A protein surface that mixes oily side chains with polar groups and exposed loop backbone poses a chemical problem: a binder has to displace water from it without leaving hydrogen-bonding groups unpaired. The target here, a quercetin dioxygenase-like cupin family protein from Granulicella arctica, presented such a surface to an 86-residue minibinder.

Target sequence: MTVTFLQSRHETNGCLDAFEVTLPPHVGSLVPRFHRDYEETVLGIDGITTWTVEGRQIQVCPGEQLVIPPGALHAFINLHEQAARVLCIHTPGIIGPEYFDELALVMEADGPTDYAAVGAVMARYGIIPATF

Starting binder: MLNMSKEELKEFLKSLSEEEIDELLEEEAKELKKIGWTKENIKKIIKGQKEDIKEVQENGKLKEPILHNFPTPEAIKKLLEKKKKQ

In silico complex, binder last:
């Protein structure tokens, strides 16, 4: 999975984050999460991503969009054999590139990945996994 | 939330018998249904998860990002509880 920022809270004085995500085949996030402090708009660019939002399954094809309000539980995966690409827009800009930089540091640290630390990074940026 | 390191997860997955893999994925399918995945897409997800578990067992290769493609923490917890009863 790769993330490329087009605009962030830094360039937009906190108004938004806009970034592209590339999902390899069969990559996703199956455990639902919600965003505490921002709305996410997902715009399909290439390939197809498959989502659940509040228990309803939705596909996002190129040119289609999906709006995920704050507090809405969602999960996603690329179920296809081609990479998928989406544009994500967060309003307001809460996470910035800093979220992904912190996450990468935890994932790239020498030795085993500390999943408690991953959860802590997510929580600091208002990305809250569902409790079952 | 499941609190396992990457190496602990690898060792857990490597320890599973064929029967335990099937039991884990049965619990996973129930959790995926609660999340809102359709029966058709659950089959695709489960097939991919089984292939990924086998890759870990055969080659020790855990795909990235590891948080997103593995059975849910609830499915893993339920398998672990069942193993304690044995």
């Amino acid at each position: 999975m790769t993330v490329t920022f087009l605009q962030s809270r830094h360039e937009t004085n906190g108004c938004l984050d806009a970034f592209e995500v590339t999902l390899p085949p069969h990559v996703g996030s199956l455990v639902p999460r919600f965003h505490r402090d921002y709305e996410e708009t997902v715009l399909g660019i290439d390939g197809i991503t498959t989502w659940t939002v509040e228990g309803r399954q939705i596909q996002v094809c190129p040119g289609e969009q999906l709006v995920i309000p704050p507090g809405a539980l969602h999960a996603f995966i690329n179920l296809h054999e081609q990479a998928a690409r989406v544009l994500c827009i967060h309003t307001p800009g809460i996470i910035g590139p800093e979220y992904f930089d912190e996450l990468a540091l935890v994932m790239e640290a020498d030795g085993p990945t500390d999943y408690a630390a991953v959860g802590a990074v997510m929580a600091r940026y208002g990305i809250i996994p569902a409790t079952f | 939330m499941l609190n396992m390191s990457k190496e602990e997860l690898k060792e857990f997955l490597k320890s599973l018998s064929e029967e335990e893999i099937d039991e884990l994925l049965e619990e996973e399918a129930k959790e995926l249904k609660k999340i809102g995945w359709t029966k058709e897409n659950i089959k695709k997800i489960i097939k991919g998860q089984k292939e990924d578990i086998k890759e870990v067992q055969e080659n020790g290769k855990l795909k990235e990002p590891i948080l997103h493609n593995f059975p849910t923490p609830e499915a893993i917890k339920k398998l672990l509880e069942k193993k304690k009863k044995q």

All structures and outcomes below were computed from predicted interfaces, not measured. Each mutant carried replacements in the binder and was compared with the parent sequence, the best design up to that point.

## Mutant 1: positions 7 and 64

Glu7→Asp with Glu64→Pro left the modelled interaction about the same. Position 7, in the first helix, had no steady target contact with either side chain. Loop residue 64 gave up a faint contact with target Met107, but the binder's neighbouring Pro65 now rested there, perhaps compensating.

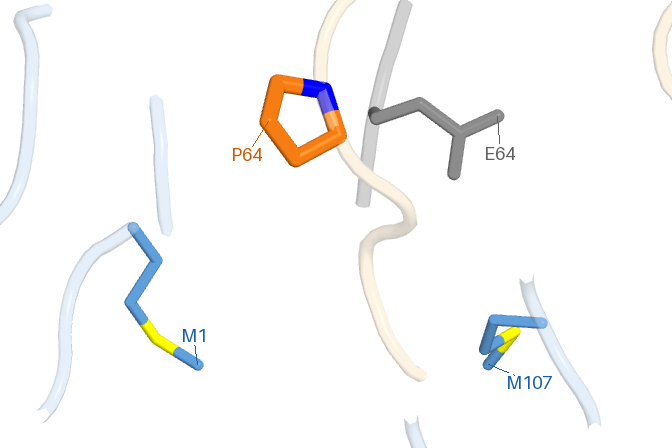
Glu64→Pro near target Met1 and Met107, with the old side chain gray, the new one orange and target residues blue. Dashes in these pictures mark polar contacts in a single prediction; the text goes by what most predictions agree on, which may be fewer bonds.

## Mutant 2: position 32

Leu32→Asp made the modelled interaction far weaker. The leucine, in the second helix, had lain against target Leu30, whereas the mutant could not be placed reliably. A carboxylate is costly to strip of water, and a hydrocarbon neighbour probably offered nothing in return.

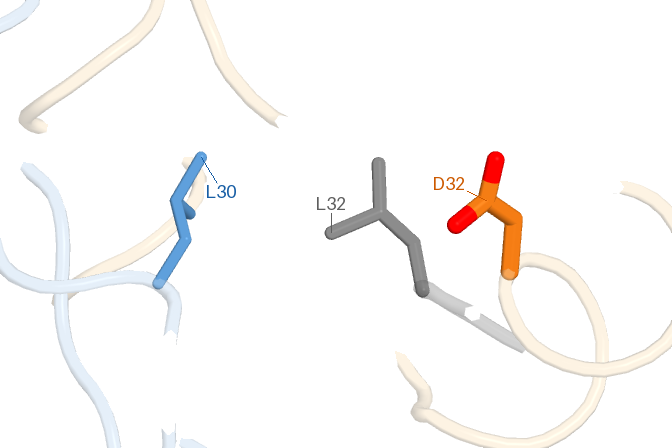
Leu32→Asp beside target Leu30, overlaid on the parent's pose.

## Mutant 3: positions 4 and 68

With Met4→Phe and His68→Trp, the modelled interaction hardly changed. Both loop positions had only grazed the target. Phe4 now formed a backbone hydrogen bond with target Thr113 and Trp68 leaned on target Val31, but losses elsewhere, including binder Ile35's contact with target Phe132, may have offset these gains.

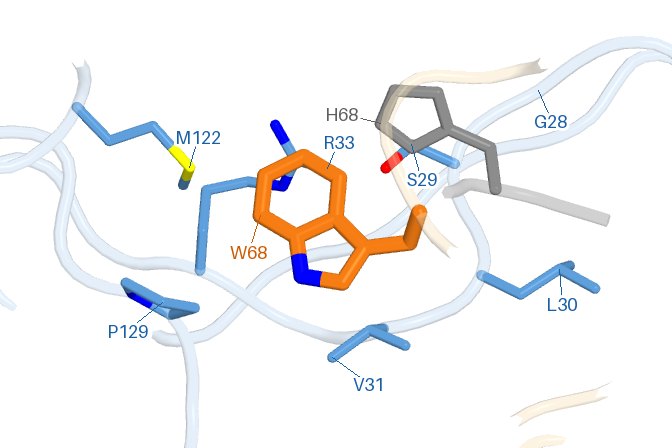
His68→Trp among target Gly28, Leu30, Val31 and Pro129.

## Mutant 4: positions 37 and 66

Trp37→Tyr with Ile66→Leu greatly weakened the modelled interaction. Loop residue Trp37 had covered a patch including target Leu30, Thr52, Ala75 and Ile77, while Ile66, in another loop, met target Met107 and Tyr115. No dependable pose remained. Either a poorly accommodated tyrosine hydroxyl or leucine's different branching could have been responsible.

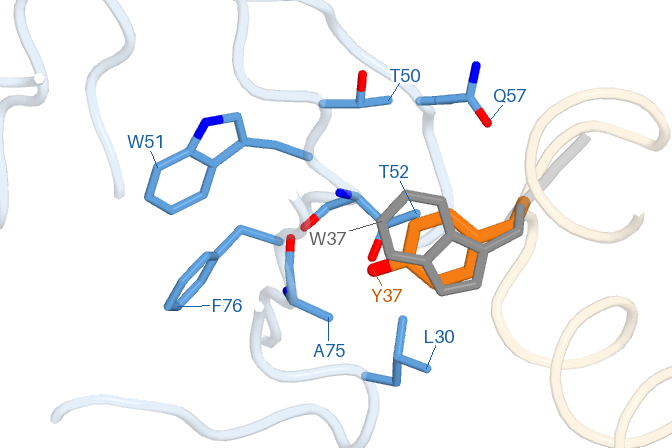
Trp37→Tyr on the parent's pose, near target Leu30, Thr52 and Ala75.

## Mutant 5: position 5

Ser5→Thr strengthened the modelled interaction and was carried forward. Serine had rested against target Pro112, yet threonine only brushed that residue and Thr113. The gains lay elsewhere: binder Ile35 reached target Thr52, and binder Glu64 and Leu67 reached target Met107. The branched threonine may have favored a loop shape that seated the binder better.

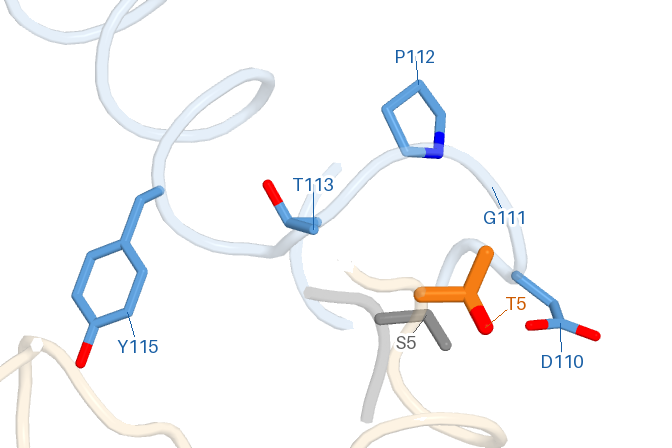
Ser5→Thr beside target Pro112, Thr113 and Tyr115.

## Mutant 6: positions 35 and 37

After Ile35→His and Trp37→Leu, the modelled interaction was much weaker. Ile35, in the second helix, had touched target Pro32 and Thr52, adjoining the patch under binder Trp37. Adding polarity while removing the broad indole ring plausibly explained why no clear pose emerged, though the two effects were not separated.

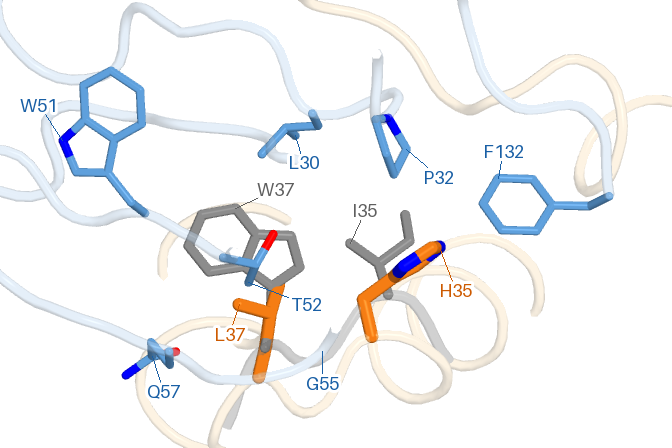
Ile35→His and Trp37→Leu on the parent's pose, near target Leu30, Pro32 and Thr52.

## Mutant 7: positions 37 and 51

Trp37→Phe with Glu51→Lys gave a stronger modelled interaction, and both entered the parent sequence. Phenylalanine covered less than tryptophan but kept target Leu30, Thr50, Thr52 and Ile77. Binder Ile35 gained a backbone hydrogen bond to target Thr52, and binder Met1 met target Pro129. The smaller, wholly nonpolar ring may have allowed a closer fit. Position 51, in the third helix, had no steady contact before or after, but its charge reversal could also have contributed.

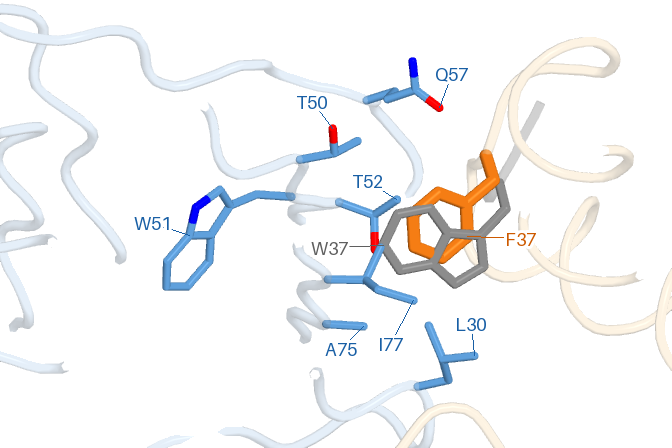
Trp37→Phe against target Leu30, Thr50, Thr52 and Ile77.

## Mutant 8: positions 64 and 68

Glu64→Met and His68→Leu together had little effect on the modelled interaction. Methionine lay against target Met107 as glutamate had, suggesting that the charge mattered little in this arrangement. Position 68 lost its backbone hydrogen bond with target Gly28, while binder Phe37 picked up target Ala75.

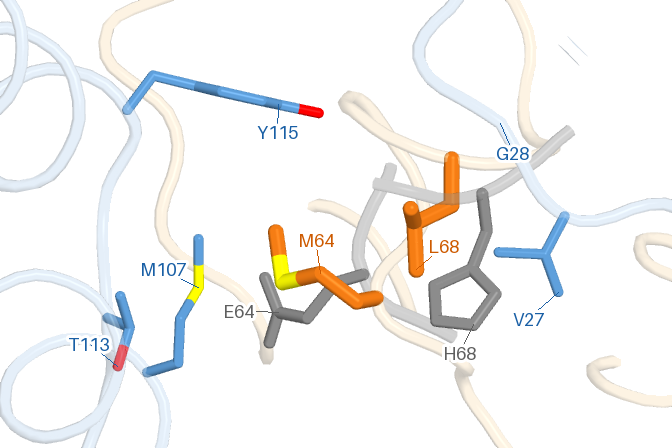
Glu64→Met and His68→Leu near target Gly28, Met107 and Tyr115.

## Mutant 9: positions 4 and 37

Combining Met4→Leu with Phe37→Gly weakened the modelled interaction severely, leaving no trustworthy pose. Met4 had only skimmed target Tyr115, so position 37 was the likelier cause. Glycine offered no side chain to cover target Leu30 and Ile77, and may also have loosened the loop.

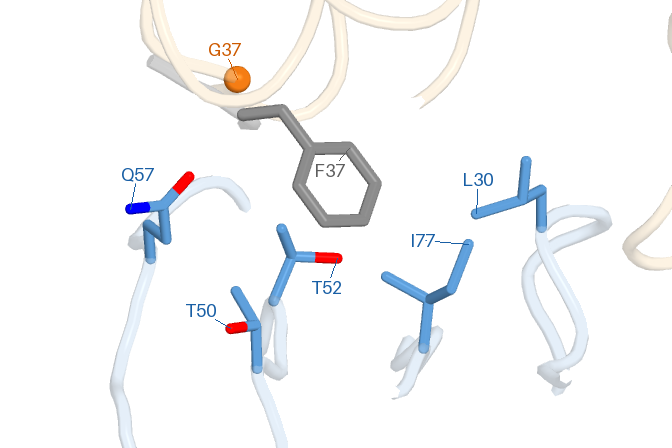
Phe37→Gly on the parent's pose, facing target Leu30, Thr52 and Ile77.

## Mutant 10: positions 1 and 45

Met1→Ala with Ile45→Leu produced a weaker modelled interaction. The binder's first residue traded target Pro129 for Tyr115, and Leu45, in the third helix, pressed more firmly on target Ile77 and Leu79. However, the pose shifted and the binder loop spanning positions 64 to 66 changed partners, which may have outweighed that local gain.

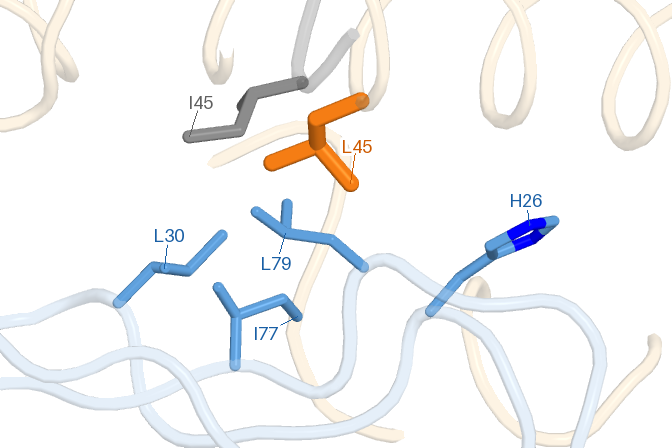
Ile45→Leu near target Leu30, Ile77 and Leu79.

## Mutant 11: positions 32 and 70

With Leu32→Asp and Phe70→Thr, the modelled interaction became far weaker and the binder's placement uncertain. Both original residues had touched target Leu30, loop residue Phe70 only lightly. Since Asp32 alone had been similarly damaging, this said little about position 70.

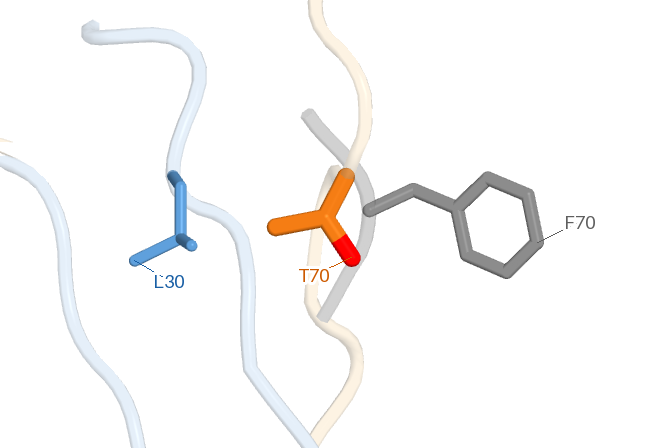
Phe70→Thr beside target Leu30, overlaid on the parent's pose.

## Mutant 12: position 64

Glu64→Trp left the modelled interaction essentially level. The large ring kept target Met107 and extended to Thr113 and Tyr115, while binder Met4 gained a backbone hydrogen bond with that tyrosine. The contacts did not explain why these additions brought no benefit.

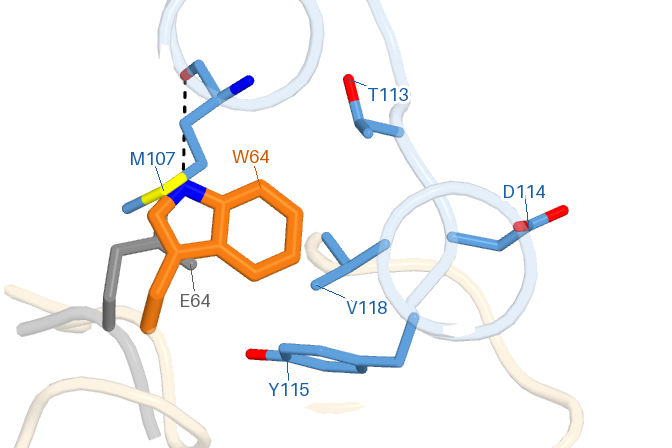
Glu64→Trp among target Met107, Thr113 and Tyr115.

## Mutant 13: positions 28 and 65

Glu28→Ile with Pro65→Met sharply weakened the modelled interaction, and no reliable complex was predicted. Glu28, in the second helix, had scarcely reached target Leu30, whereas Pro65 had sat against target Tyr115. Proline restricts the backbone, so its removal may have cost both a contact and the loop's shape, although it was not tested alone.

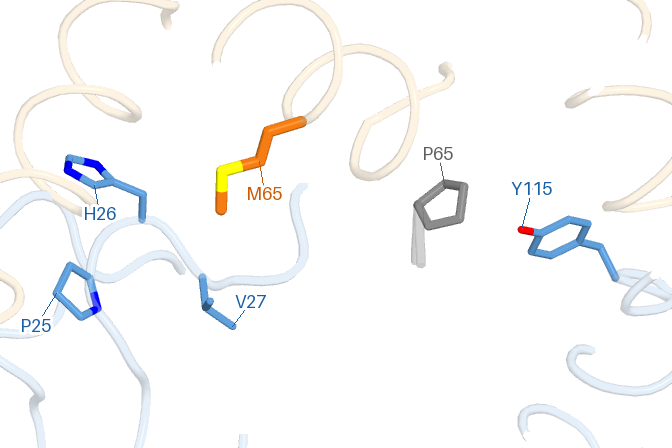
Pro65→Met on the parent's pose, near target His26, Val27 and Tyr115.

## Mutant 14: positions 68 and 70

His68→Leu with Phe70→Pro made the modelled interaction stronger, and both were kept. Leu68 lacked histidine's backbone bond to target Gly28 and made only glancing contacts. Position 70 left the edge of target Leu30 to settle on target Tyr115, which also gained a contact from binder Leu9 and a backbone hydrogen bond from binder Met4.

Binder Glu64, meanwhile, left target Met107 and now hydrogen-bonded to the backbone of target Met1. Because Leu68 had appeared in a neutral pair earlier, proline seemed the likelier source of this rearrangement, but the two may have acted together.

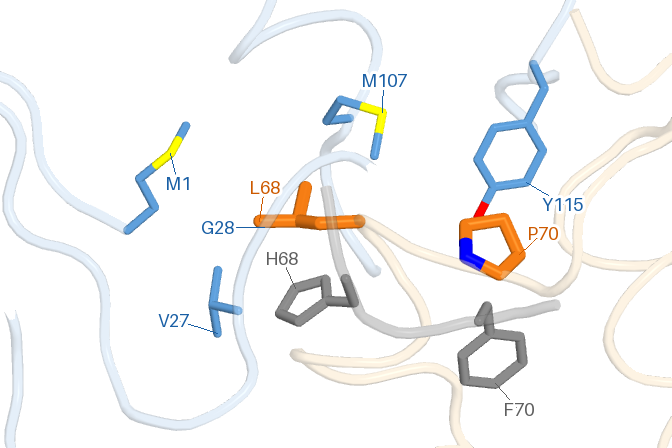
His68→Leu and Phe70→Pro near target Gly28, Met107 and Tyr115.

## Mutant 15: positions 63 and 64

Lys63→Thr and Glu64→Met yielded a far weaker modelled interaction. Loop position 63 had no steady contact in either form, but methionine could not keep glutamate's bond to target Met1. The distant hydrogen bond from binder Thr38 to target Gln57 also disappeared, suggesting that the disturbance spread across the interface.

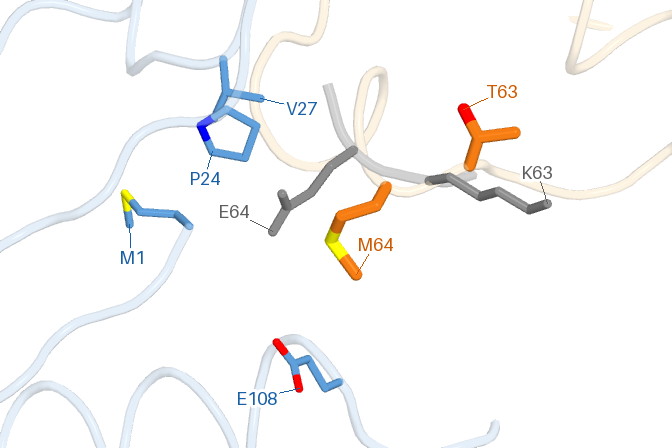
Lys63→Thr and Glu64→Met near target Met1, Val27 and Glu108.

## Mutant 16: position 64

Glu64→Met alone weakened the modelled interaction. The bond to target Met1 vanished with no steady contact in its place, and binder Pro65 and Leu67 lost target Val27 and Met107, respectively. A position that had tolerated proline, methionine and tryptophan in earlier backgrounds now apparently needed a hydrogen-bond acceptor. The steeper fall in mutant 15 implied that Lys63→Thr had added harm there.

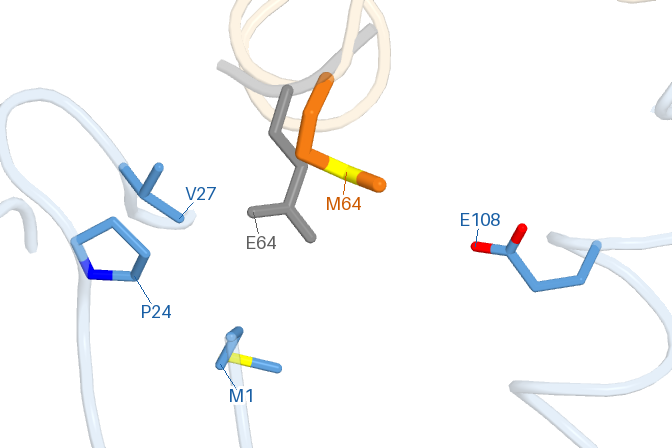
Glu64→Met near target Met1, Pro24, Val27 and Glu108.

## Mutant 17: positions 7 and 28

Under Glu7→Gln and Glu28→Asp, the modelled interaction held steady. Position 7 still lacked a regular partner, and the shorter Asp28 lost only a marginal touch on target Leu30. Both helix positions probably faced mostly water, where one polar side chain served about as well as another.

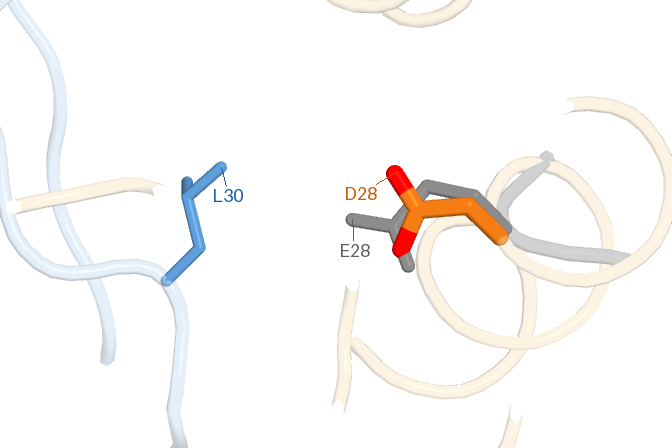
Glu28→Asp near target Leu30.

## Mutant 18: positions 28 and 64

Pairing Glu28→Asp with Glu64→Met left the modelled interaction weaker. Neither new side chain held a steady contact, the bond to target Met1 was again absent, and binder Leu2 and Leu9 slipped off target Tyr115. The two preceding mutants pointed to Met64 as the probable cause.

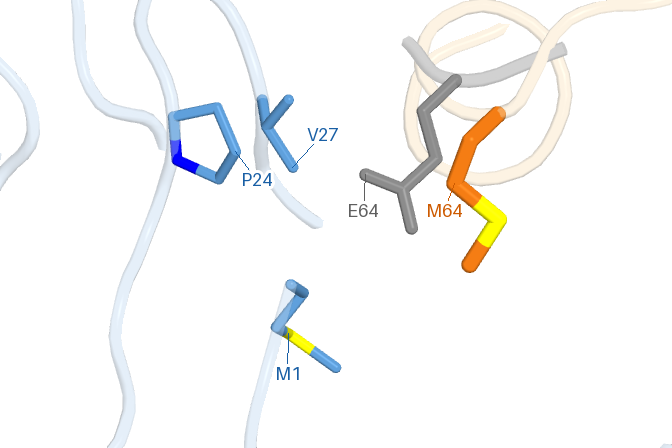
Glu64→Met beside target Met1, Pro24 and Val27.

## The resulting design

Mutant 14 was the best overall, with a modelled interaction far stronger than the starting binder's. It carried Ser5→Thr, Trp37→Phe, Glu51→Lys, His68→Leu and Phe70→Pro.

Final binder: MLNMTKEELKEFLKSLSEEEIDELLEEEAKELKKIGFTKENIKKIIKGQKKDIKEVQENGKLKEPILLNPPTPEAIKKLLEKKKKQ

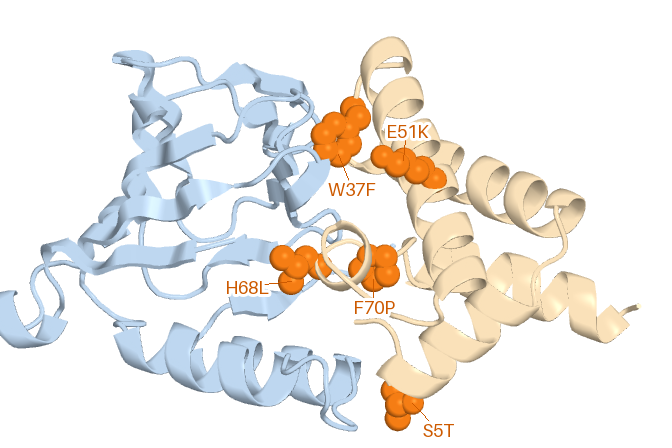
The final complex, with the target pale blue, the binder pale orange and side chains that differ from the start as orange spheres.

The predictions favored nonpolar cover for the target patch around Leu30, Pro32, Thr52 and Ile77, supplied by binder Leu32, Ile35, Ile45 and a hydrophobic aromatic ring at 37, phenylalanine in the best design. Beside it, binder Thr38 and Asn41, never varied, provided hydrogen bonds to target Gln57. Around target Tyr115, the favored arrangement combined binder Leu2, Leu9, Pro70 and the Met4 backbone, with threonine at 5. In that setting, the predictions also favored keeping binder Lys63, Pro65 and a glutamate at 64 to bond with the backbone of target Met1.

They argued against aspartate at 32 and, once that bond had formed, methionine at 64. Tyrosine, leucine or glycine at 37, histidine at 35 and methionine at 65 also looked unfavorable, though each was tried only alongside another replacement. Polar swaps at 7 and 28 were tolerated, while adding tryptophan's bulk at 64 or 68 brought no predicted gain.